The target is a GIY-YIG nuclease family protein from Bacteroidota, and the sequence shown may be one domain of it. The binder is a nanobody, a single antibody domain that usually grips its target through three loops, CDR1 to CDR3. Numbering runs sequentially along each chain.

Target sequence: MFFVYVIKSRNFEFLYKGHCQDLEERLKQHNAGQTKSIKSYIPFDLIYHEQFESRPEAIKREKYFKSAAGRRYLKSKLAP

Starting binder sequence: QVQLVETGGGLVQAGGSLRLSCAASGRTISSYHIAWFRQAPGTEREFVALIYTFGMKQYADSVKGRFVISRDNDKNMAYLQMNSLKSEDTAIYYCGAVSSRGPLFGGRPGSYDYWGQGTQVTVSS

The predicted pose of the binder on its target:
Amino acid sequence: MFFVYVIKSRNFEFLYKGHCQDLEERLKQHNAGQTKSIKSYIPFDLIYHEQFESRPEAIKREKYFKSAAGRRYLKSKLAP
Amino acid sequence: QVQLVETGGGLVQAGGSLRLSCAASGRTISSYHIAWFRQAPGTEREFVALIYTFGMKQYADSVKGRFVISRDNDKNMAYLQMNSLKSEDTAIYYCGAVSSRGPLFGGRPGSYDYWGQGTQVTVSS
């Protein structure tokens, strides 16, 4: 069981996209500063998730969200 | 199939408190994320609070620090404790549910598959 997720910085206009097997634990790790490249943007809120049965499916979805098309899609879904 | 019924709404003075309940039937809510939304006349349904199956909570900025969402899977219930109520909190409050599998944009009402009938909250000044 795998999740693709998007988190948004509370204080900055910044999104981070990833995949994991445990959403709660992964979000705790991010907010504890354990992901060094994004530590300066904590705290984060979970704004999207989707479950997949396989890791390759989750990776493919994550790559989509990191693409130009995926960023446009996320922007449109997050607009009021 | 999940059926949801909200209770606990009513008339309350500004600064007061109410506790809303969302009773689920048909299935246990243990595999569902639960959210509260509200809708005032002439407006769109607005996100209030979300509680995930694993207990993490998220709130709209307008209610953060005043409202507390919770769940009791054994009783098949979710709750919204509303404190320090303001006139702008006046609305019909709805609970919604979606499978923990997603996809979920938590602030979007279209992500939720099941809804209750709503309960009216009126805050007098």

The site centres on a target strand, Asp45 to Gln51, flanked by helix residues Leu23, Glu24 and Leu27 on one side and Tyr73, Leu74, Lys77 and Leu78 on the other. In the starting binder, CDR3 runs along the strand: the backbones of Arg101 and Leu104 hydrogen-bond with those of Gln51 and His49, and Phe105 reaches Tyr48 and the Tyr73 helix. From CDR2, Tyr52 and Gln58 hydrogen-bond to the backbone of Leu46, while Phe54 rests on Leu23 and Glu24.

Both the structures and the outcomes below are computed at the interface, not measured. Each design is compared with the parent, the best design so far.

## Design 1: F54W + F105M

After F54W + F105M, the binder is predicted to bind much more loosely, so the parent stays. In the parent, Phe54 covers Leu23 and Glu24, while Phe105 sits among Tyr48, Tyr73, Leu74 and Lys77. The model gives neither new side chain a reliable position. One possible reason is that Met105 is apolar but lacks the aromatic ring that suits a site containing two tyrosines.

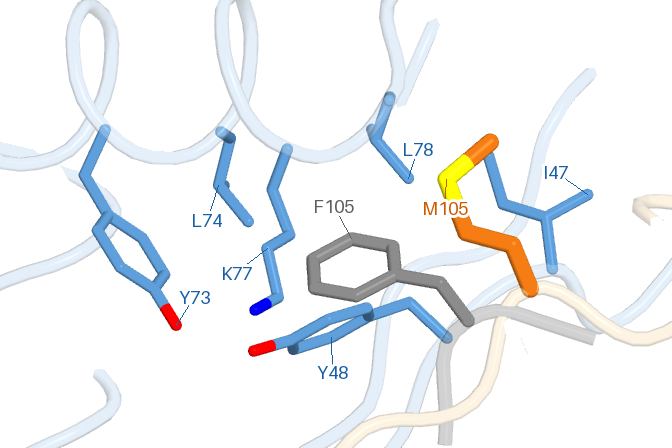
F105M, with the old side chain in gray, the new one in orange and target residues, including Tyr48, Tyr73 and Leu74, in blue. Dashes in these pictures mark polar contacts in a single prediction; the description keeps to bonds found in a majority of the models.

## Design 2: F54Y + G102P

The F54Y + G102P variant is expected to show far weaker binding than the parent, which is kept. Phe54 lies against Leu23 and Glu24; Gly102, in CDR3, only grazes His49. Neither replacement is placed with confidence. Tyr54 adds a polar hydroxyl near apolar Leu23, which may not help, but the pair cannot be separated.

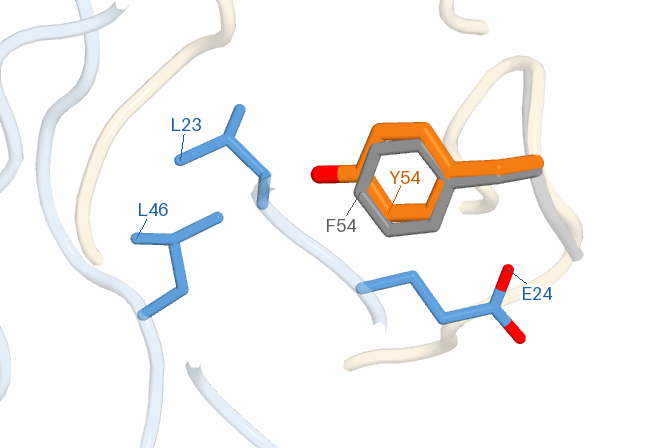
F54Y, laid onto the earlier design's pose, near target residues Leu23, Glu24 and Leu46.

## Design 3: Y52W + R101Y

Introducing Y52W + R101Y into the binder is predicted to lower its affinity for the target by a large margin, and the parent stands. Tyr52 hydrogen-bonds to the backbone of Leu46 and lies against it, while Arg101 pairs with Gln51 through its backbone. Neither contact can be traced in the variant, whose pose is uncertain. Trp52 is bulkier than tyrosine, so it may fit poorly here.

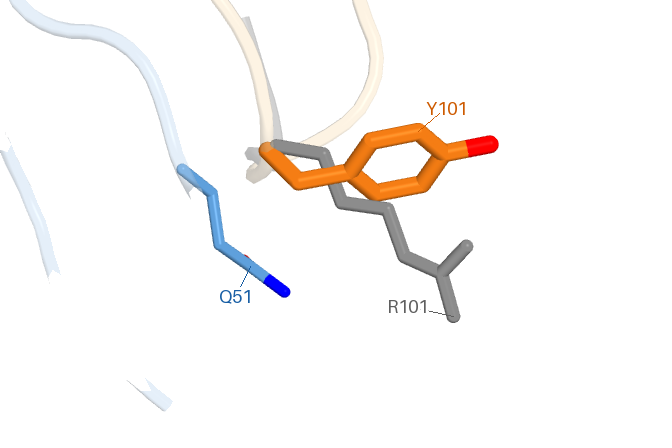
R101Y, laid onto the earlier design's pose, beside target residue Gln51.

## Design 4: F54Y + L104V

Swapped into the parent, the F54Y + L104V change is expected to impair binding to the target, and it is not carried forward. Leu104 touches His49 and pairs with it backbone to backbone; Phe54 covers Leu23 and Glu24. The model is unsure where either new residue lies. Val104 is smaller than leucine, so it may cover less of His49.

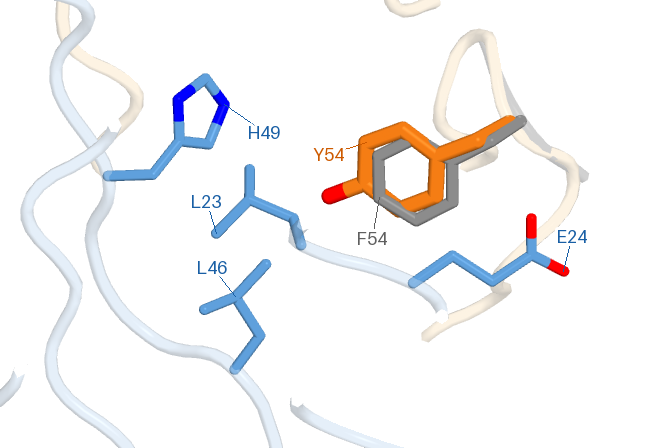
F54Y, laid onto the earlier design's pose, near target residues Leu23, Glu24, Leu46 and His49.

## Design 5: F54V + R108E

The F54V + R108E variant is predicted to bind the target much worse, leaving the parent in place. Arg108, late in CDR3, hydrogen-bonds to the backbone of Lys77 and Ala79 and also lies along Lys77; Phe54 covers Leu23 and Glu24. No dependable placement emerges for Glu108 or Val54. An acid near Lys77 sounds attractive, yet the design carrying it falls well behind, and the uncertain pose does not show why.

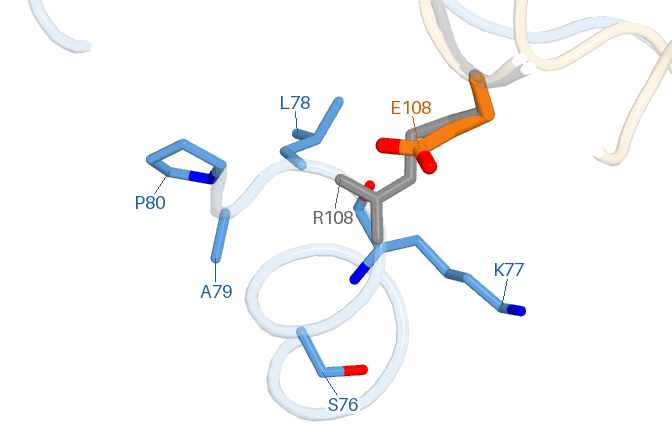
R108E, laid onto the earlier design's pose, near target residues Lys77, Leu78 and Ala79.

## Design 6: R101Y + F105N

After R101Y + F105N, the binder is predicted to bind more loosely, and the parent is retained. This pair touches two parts of the CDR3 contact: Arg101 at Gln51, and Phe105 among Tyr48, Tyr73, Leu74 and Lys77. The variant's contacts there cannot be read reliably. Asn105 is small and polar, probably a poor substitute for an aromatic ring in a largely apolar setting.

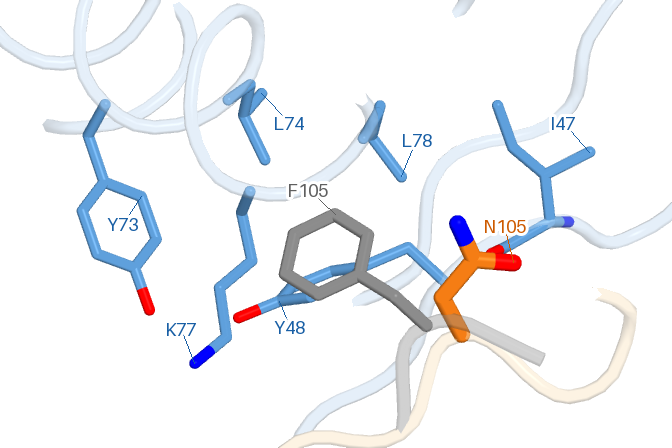
F105N, near target residues Tyr48, Tyr73, Leu74 and Lys77.

## Design 7: R101Y + P103A

The R101Y + P103A variant is expected to show far weaker binding than the parent, which remains. Pro103 rests on Tyr48 and Glu50, close to Arg101 and its backbone pairing with Gln51. Both new side chains are left without a trustworthy position. Ala103 offers less apolar surface to Tyr48 than proline does, which may contribute.

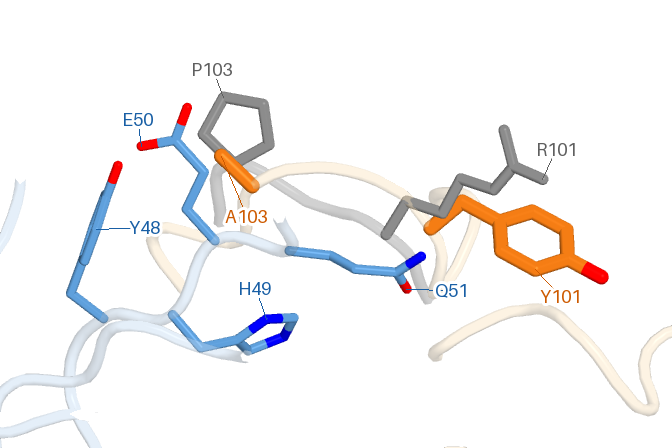
R101Y + P103A, laid onto the earlier design's pose, near target residues Tyr48, His49, Glu50 and Gln51.

## Design 8: L104W + G106V

Introducing L104W + G106V into the binder is predicted to raise its affinity for the target, so both substitutions enter the parent. Trp104 keeps the backbone pairing with His49 and spreads from there to Leu46, Ile47 and Tyr48. Gly106 had only brushed Ile47; Val106 lies against it and pairs with its backbone. Phe54 loses Leu23, while Gln58 gains Asp45. The added apolar surface plausibly helps, though the two changes share the credit.

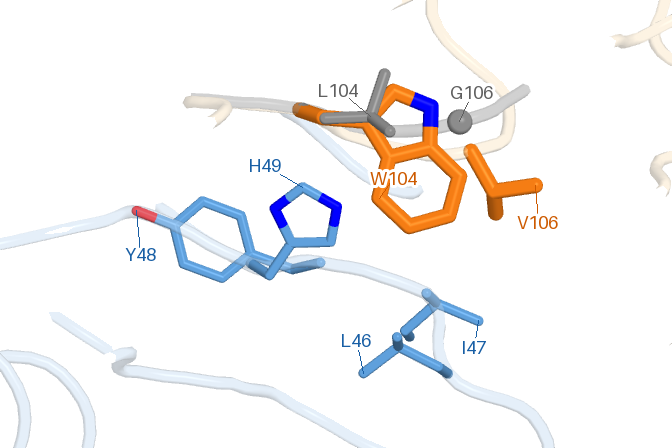
L104W + G106V, along target residues Leu46, Ile47, Tyr48 and His49.

## Design 9: R101I + V106I

Swapped into the parent, the R101I + V106I change is expected to impair binding severely, and the parent is unchanged. Ile106 keeps valine's contacts with Ile47. Ile101 still touches Gln51 but loses the backbone pairing, as does Trp104 at His49. Gln58 also gives up its hydrogen bond to the backbone of Leu46, while Gly102 gains one from its own backbone to His49. The net loss of polar contacts is a likely cause.

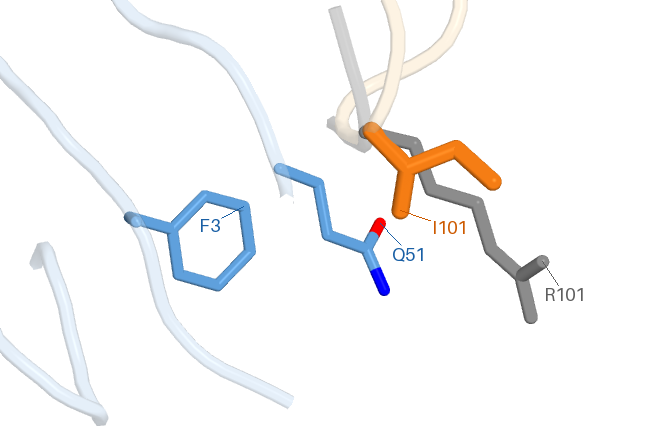
R101I, near target residues Phe3 and Gln51.

## Design 10: S99R + S100G

The S99R + S100G variant is predicted to bind the target much worse, and the parent holds. Both serines had only marginal contact with the target. Arg99 finds no lasting partner, and Gly100 merely skims His49 and Gln51. The losses fall on neighbours: Tyr52's hydrogen bond to the backbone of Leu46, Arg101's contact with Gln51 and Trp104's with Leu46. Met56 gains Glu24. The harm may therefore be indirect.

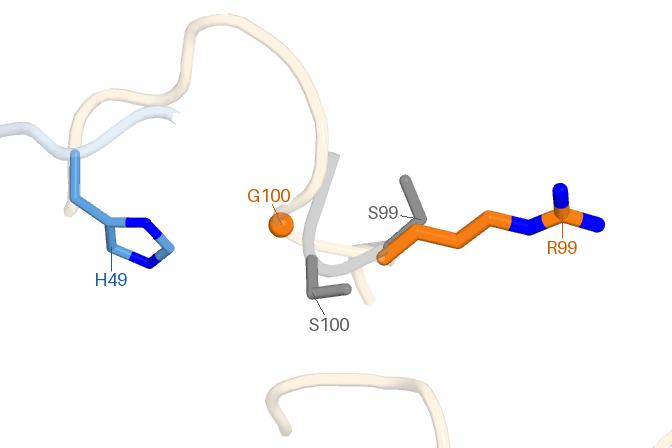
S99R + S100G, with the old binder laid onto the new pose, near target residue His49.

## Design 11: W104L + R108L

After W104L + R108L, the binder is predicted to bind more tightly, and both substitutions join Val106 in the parent. Leu104 retreats to His49 alone, keeping the backbone pairing. Leu108 still lies along Lys77, where Arg108 had placed one positive charge near another; removing that repulsion may help. The whole pose shifts too: Tyr52 trades Leu46 for His49, and Met56 reaches Glu24. Neither substitution can be credited alone.

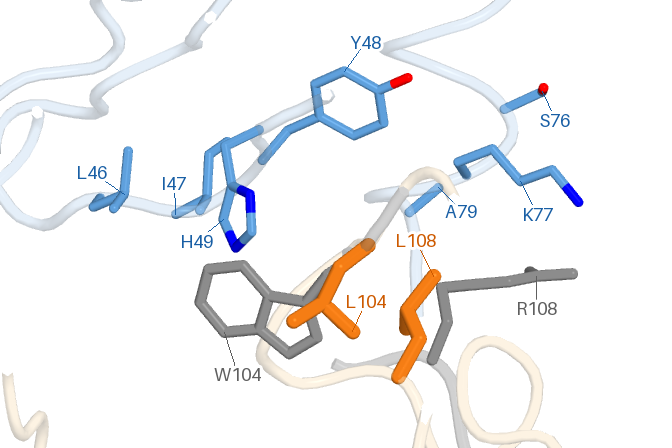
W104L + R108L, near target residues Leu46, His49, Lys77 and Ala79.

## Design 12: L104Y + F105Y

The L104Y + F105Y variant is expected to show far weaker binding than the parent, which is kept. Leu104 sits on His49, and Phe105 now touches Leu78 as well as Tyr48, Tyr73, Leu74 and Lys77. The model cannot settle either new tyrosine. Tyr105 keeps the ring but adds a polar hydroxyl, which may be unwelcome beside the leucines.

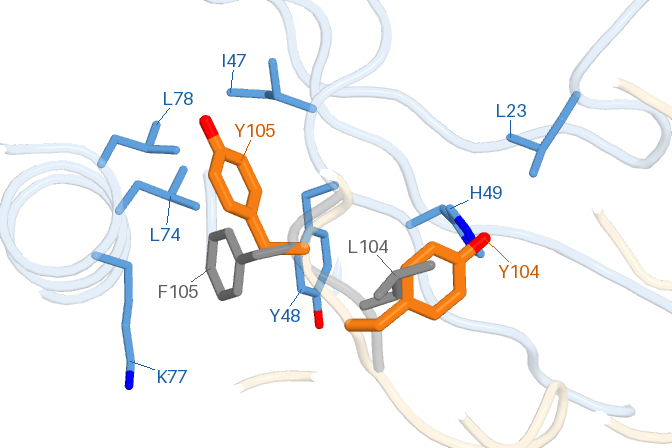
L104Y + F105Y, laid onto the earlier design's pose, near target residues Tyr48, His49, Leu74 and Leu78.

## Design 13: S100P + F105L

Introducing S100P + F105L into the binder is predicted to lower its affinity for the target sharply, so the parent stays. Ser100 scarcely meets Gln51, whereas Phe105 is a major contact with Tyr48 and the Tyr73 helix. Where the new residues sit remains unclear. Leu105 is apolar but has no aromatic ring, which may matter near Tyr48 and Tyr73.

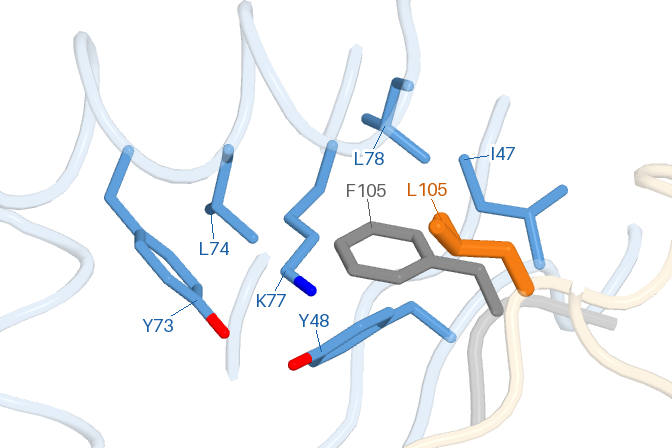
F105L, near target residues Tyr48, Tyr73, Leu74 and Leu78.

## Design 14: S100K + L104F

Swapped into the parent, the S100K + L104F change is expected to impair binding badly, and it is dropped. Phe104 retains both the touch on His49 and the backbone pairing, and Lys100 only skims Phe3 and His49. Elsewhere, His33 gains a hydrogen bond to His49, while Arg101 loses a salt bridge with Glu53. With gains and losses this mixed, the contacts do not explain so large a drop.

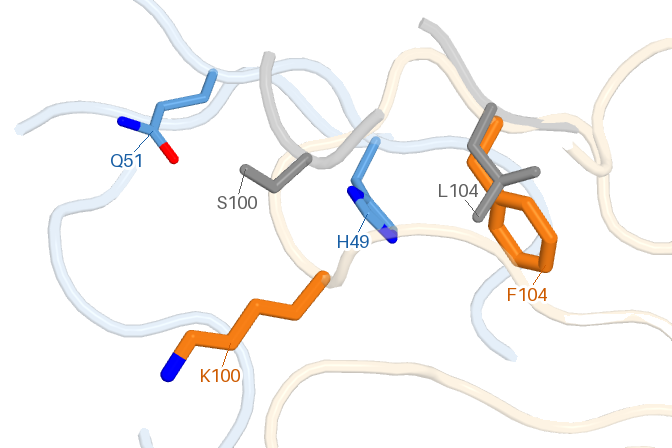
S100K + L104F, near target residues His49 and Gln51.

## Design 15: R101W + V106I

The R101W + V106I variant is predicted to bind the target worse, and the parent remains. Trp101 gives up the salt bridge with Glu53 and settles on Met1 and Gln51 instead. Ile106 keeps the backbone pairing with Ile47 and adds contact with Leu46. Apolar contact grows while a charge pair is lost, and the contacts alone do not account for the result.

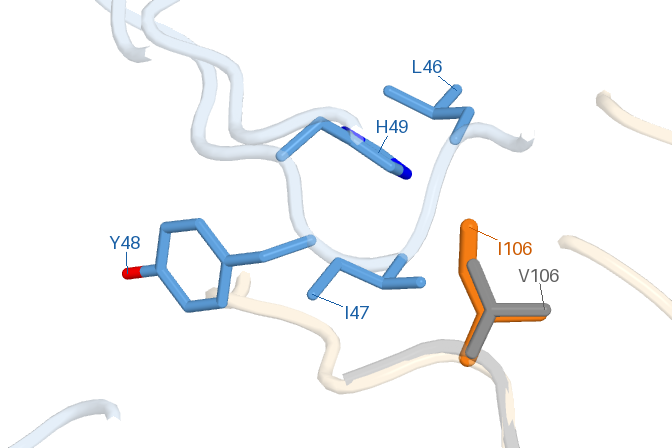
V106I, near target residues Leu46, Ile47, Tyr48 and His49.

## Design 16: S100E + G102A

After S100E + G102A, the binder is predicted to bind more tightly, and both substitutions pass into the parent. Little at the interface shows why. Glu100 grazes Gln51 just as serine did, Ala102 loses glycine's faint touch on His49, and Arg101 gives up its salt bridge with Glu53. The contacts leave this gain unexplained.

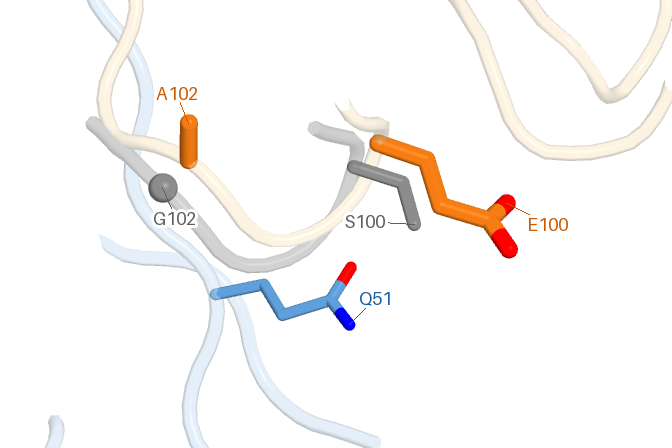
S100E + G102A, near target residue Gln51.

## Design 17: Y52S + L104Y

The Y52S + L104Y variant is expected to show far weaker binding than the parent, which is retained. Tyr52 had rested on His49; Ser52 has no steady contact, probably because it is too small. Tyr104 still touches His49 and hydrogen-bonds to it, but the backbone pairing disappears. New contacts from His33, Phe54 and Met56 do not rescue the prediction.

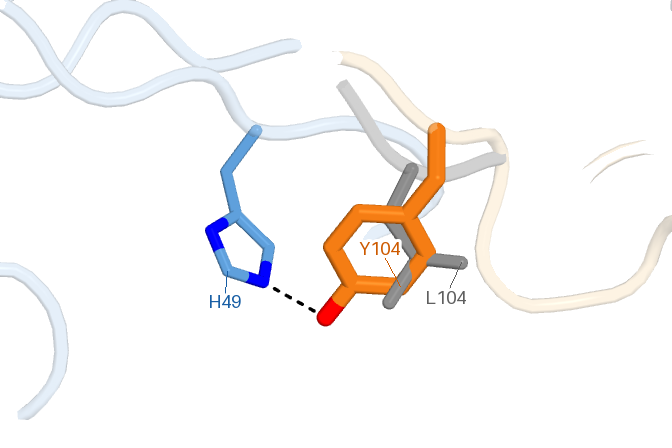
L104Y, near target residue His49.

## The best design

The best design is the sixteenth, which carries S100E, G102A, G106V and R108L relative to the start; position 104 has returned to leucine. Its predicted binding is far stronger than the starting binder's.

Final binder sequence: QVQLVETGGGLVQAGGSLRLSCAASGRTISSYHIAWFRQAPGTEREFVALIYTFGMKQYADSVKGRFVISRDNDKNMAYLQMNSLKSEDTAIYYCGAVSERAPLFVGLPGSYDYWGQGTQVTVSS

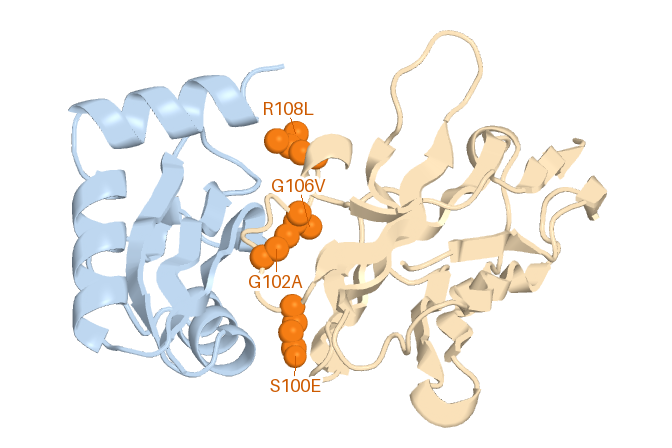
The whole final complex, target in pale blue and binder in pale orange, with side chains that differ from the start as orange spheres.

## What this target wants from a binder

The predictions favor a CDR3 that lies along the target strand, pairing with its backbone while presenting apolar side chains. Phe105 is the clearest anchor, set among Tyr48, Tyr73, Leu74, Lys77 and Leu78. Met, Asn, Tyr and Leu all fare worse there, though always alongside another substitution, so a purely apolar aromatic ring looks best.

At position 104, leucine on His49 serves the final design. Tryptophan arrives with a gain in an earlier parent, while designs with Val, Phe or Tyr fall behind. Val106 pairs with Ile47; isoleucine keeps that contact, but both designs carrying it also change Arg101 and lose. Pro103 against Tyr48 and Glu50 seems worth keeping.

Near Lys77, the predictions favor apolar Leu108 over a second positive charge, and the one design with an acid there does poorly. In CDR2, they favor a tyrosine at 52, with Gln58 holding the backbone of Leu46. Asp61 forms a salt bridge with Arg10, so negative charge suits that edge, although nearby Asp45 brings some like-charge strain.

Some lessons stay tentative. No design that replaces Phe54 or Arg101 improves, yet neither residue has a notable contact in the final interface. Glu100 and Ala102 arrive together in a better design for reasons the contacts do not show. With the same caution about paired changes, the predictions advise against polar groups in the Phe105 site, extra positive charge near Lys77 or Arg10, and a small residue at 52.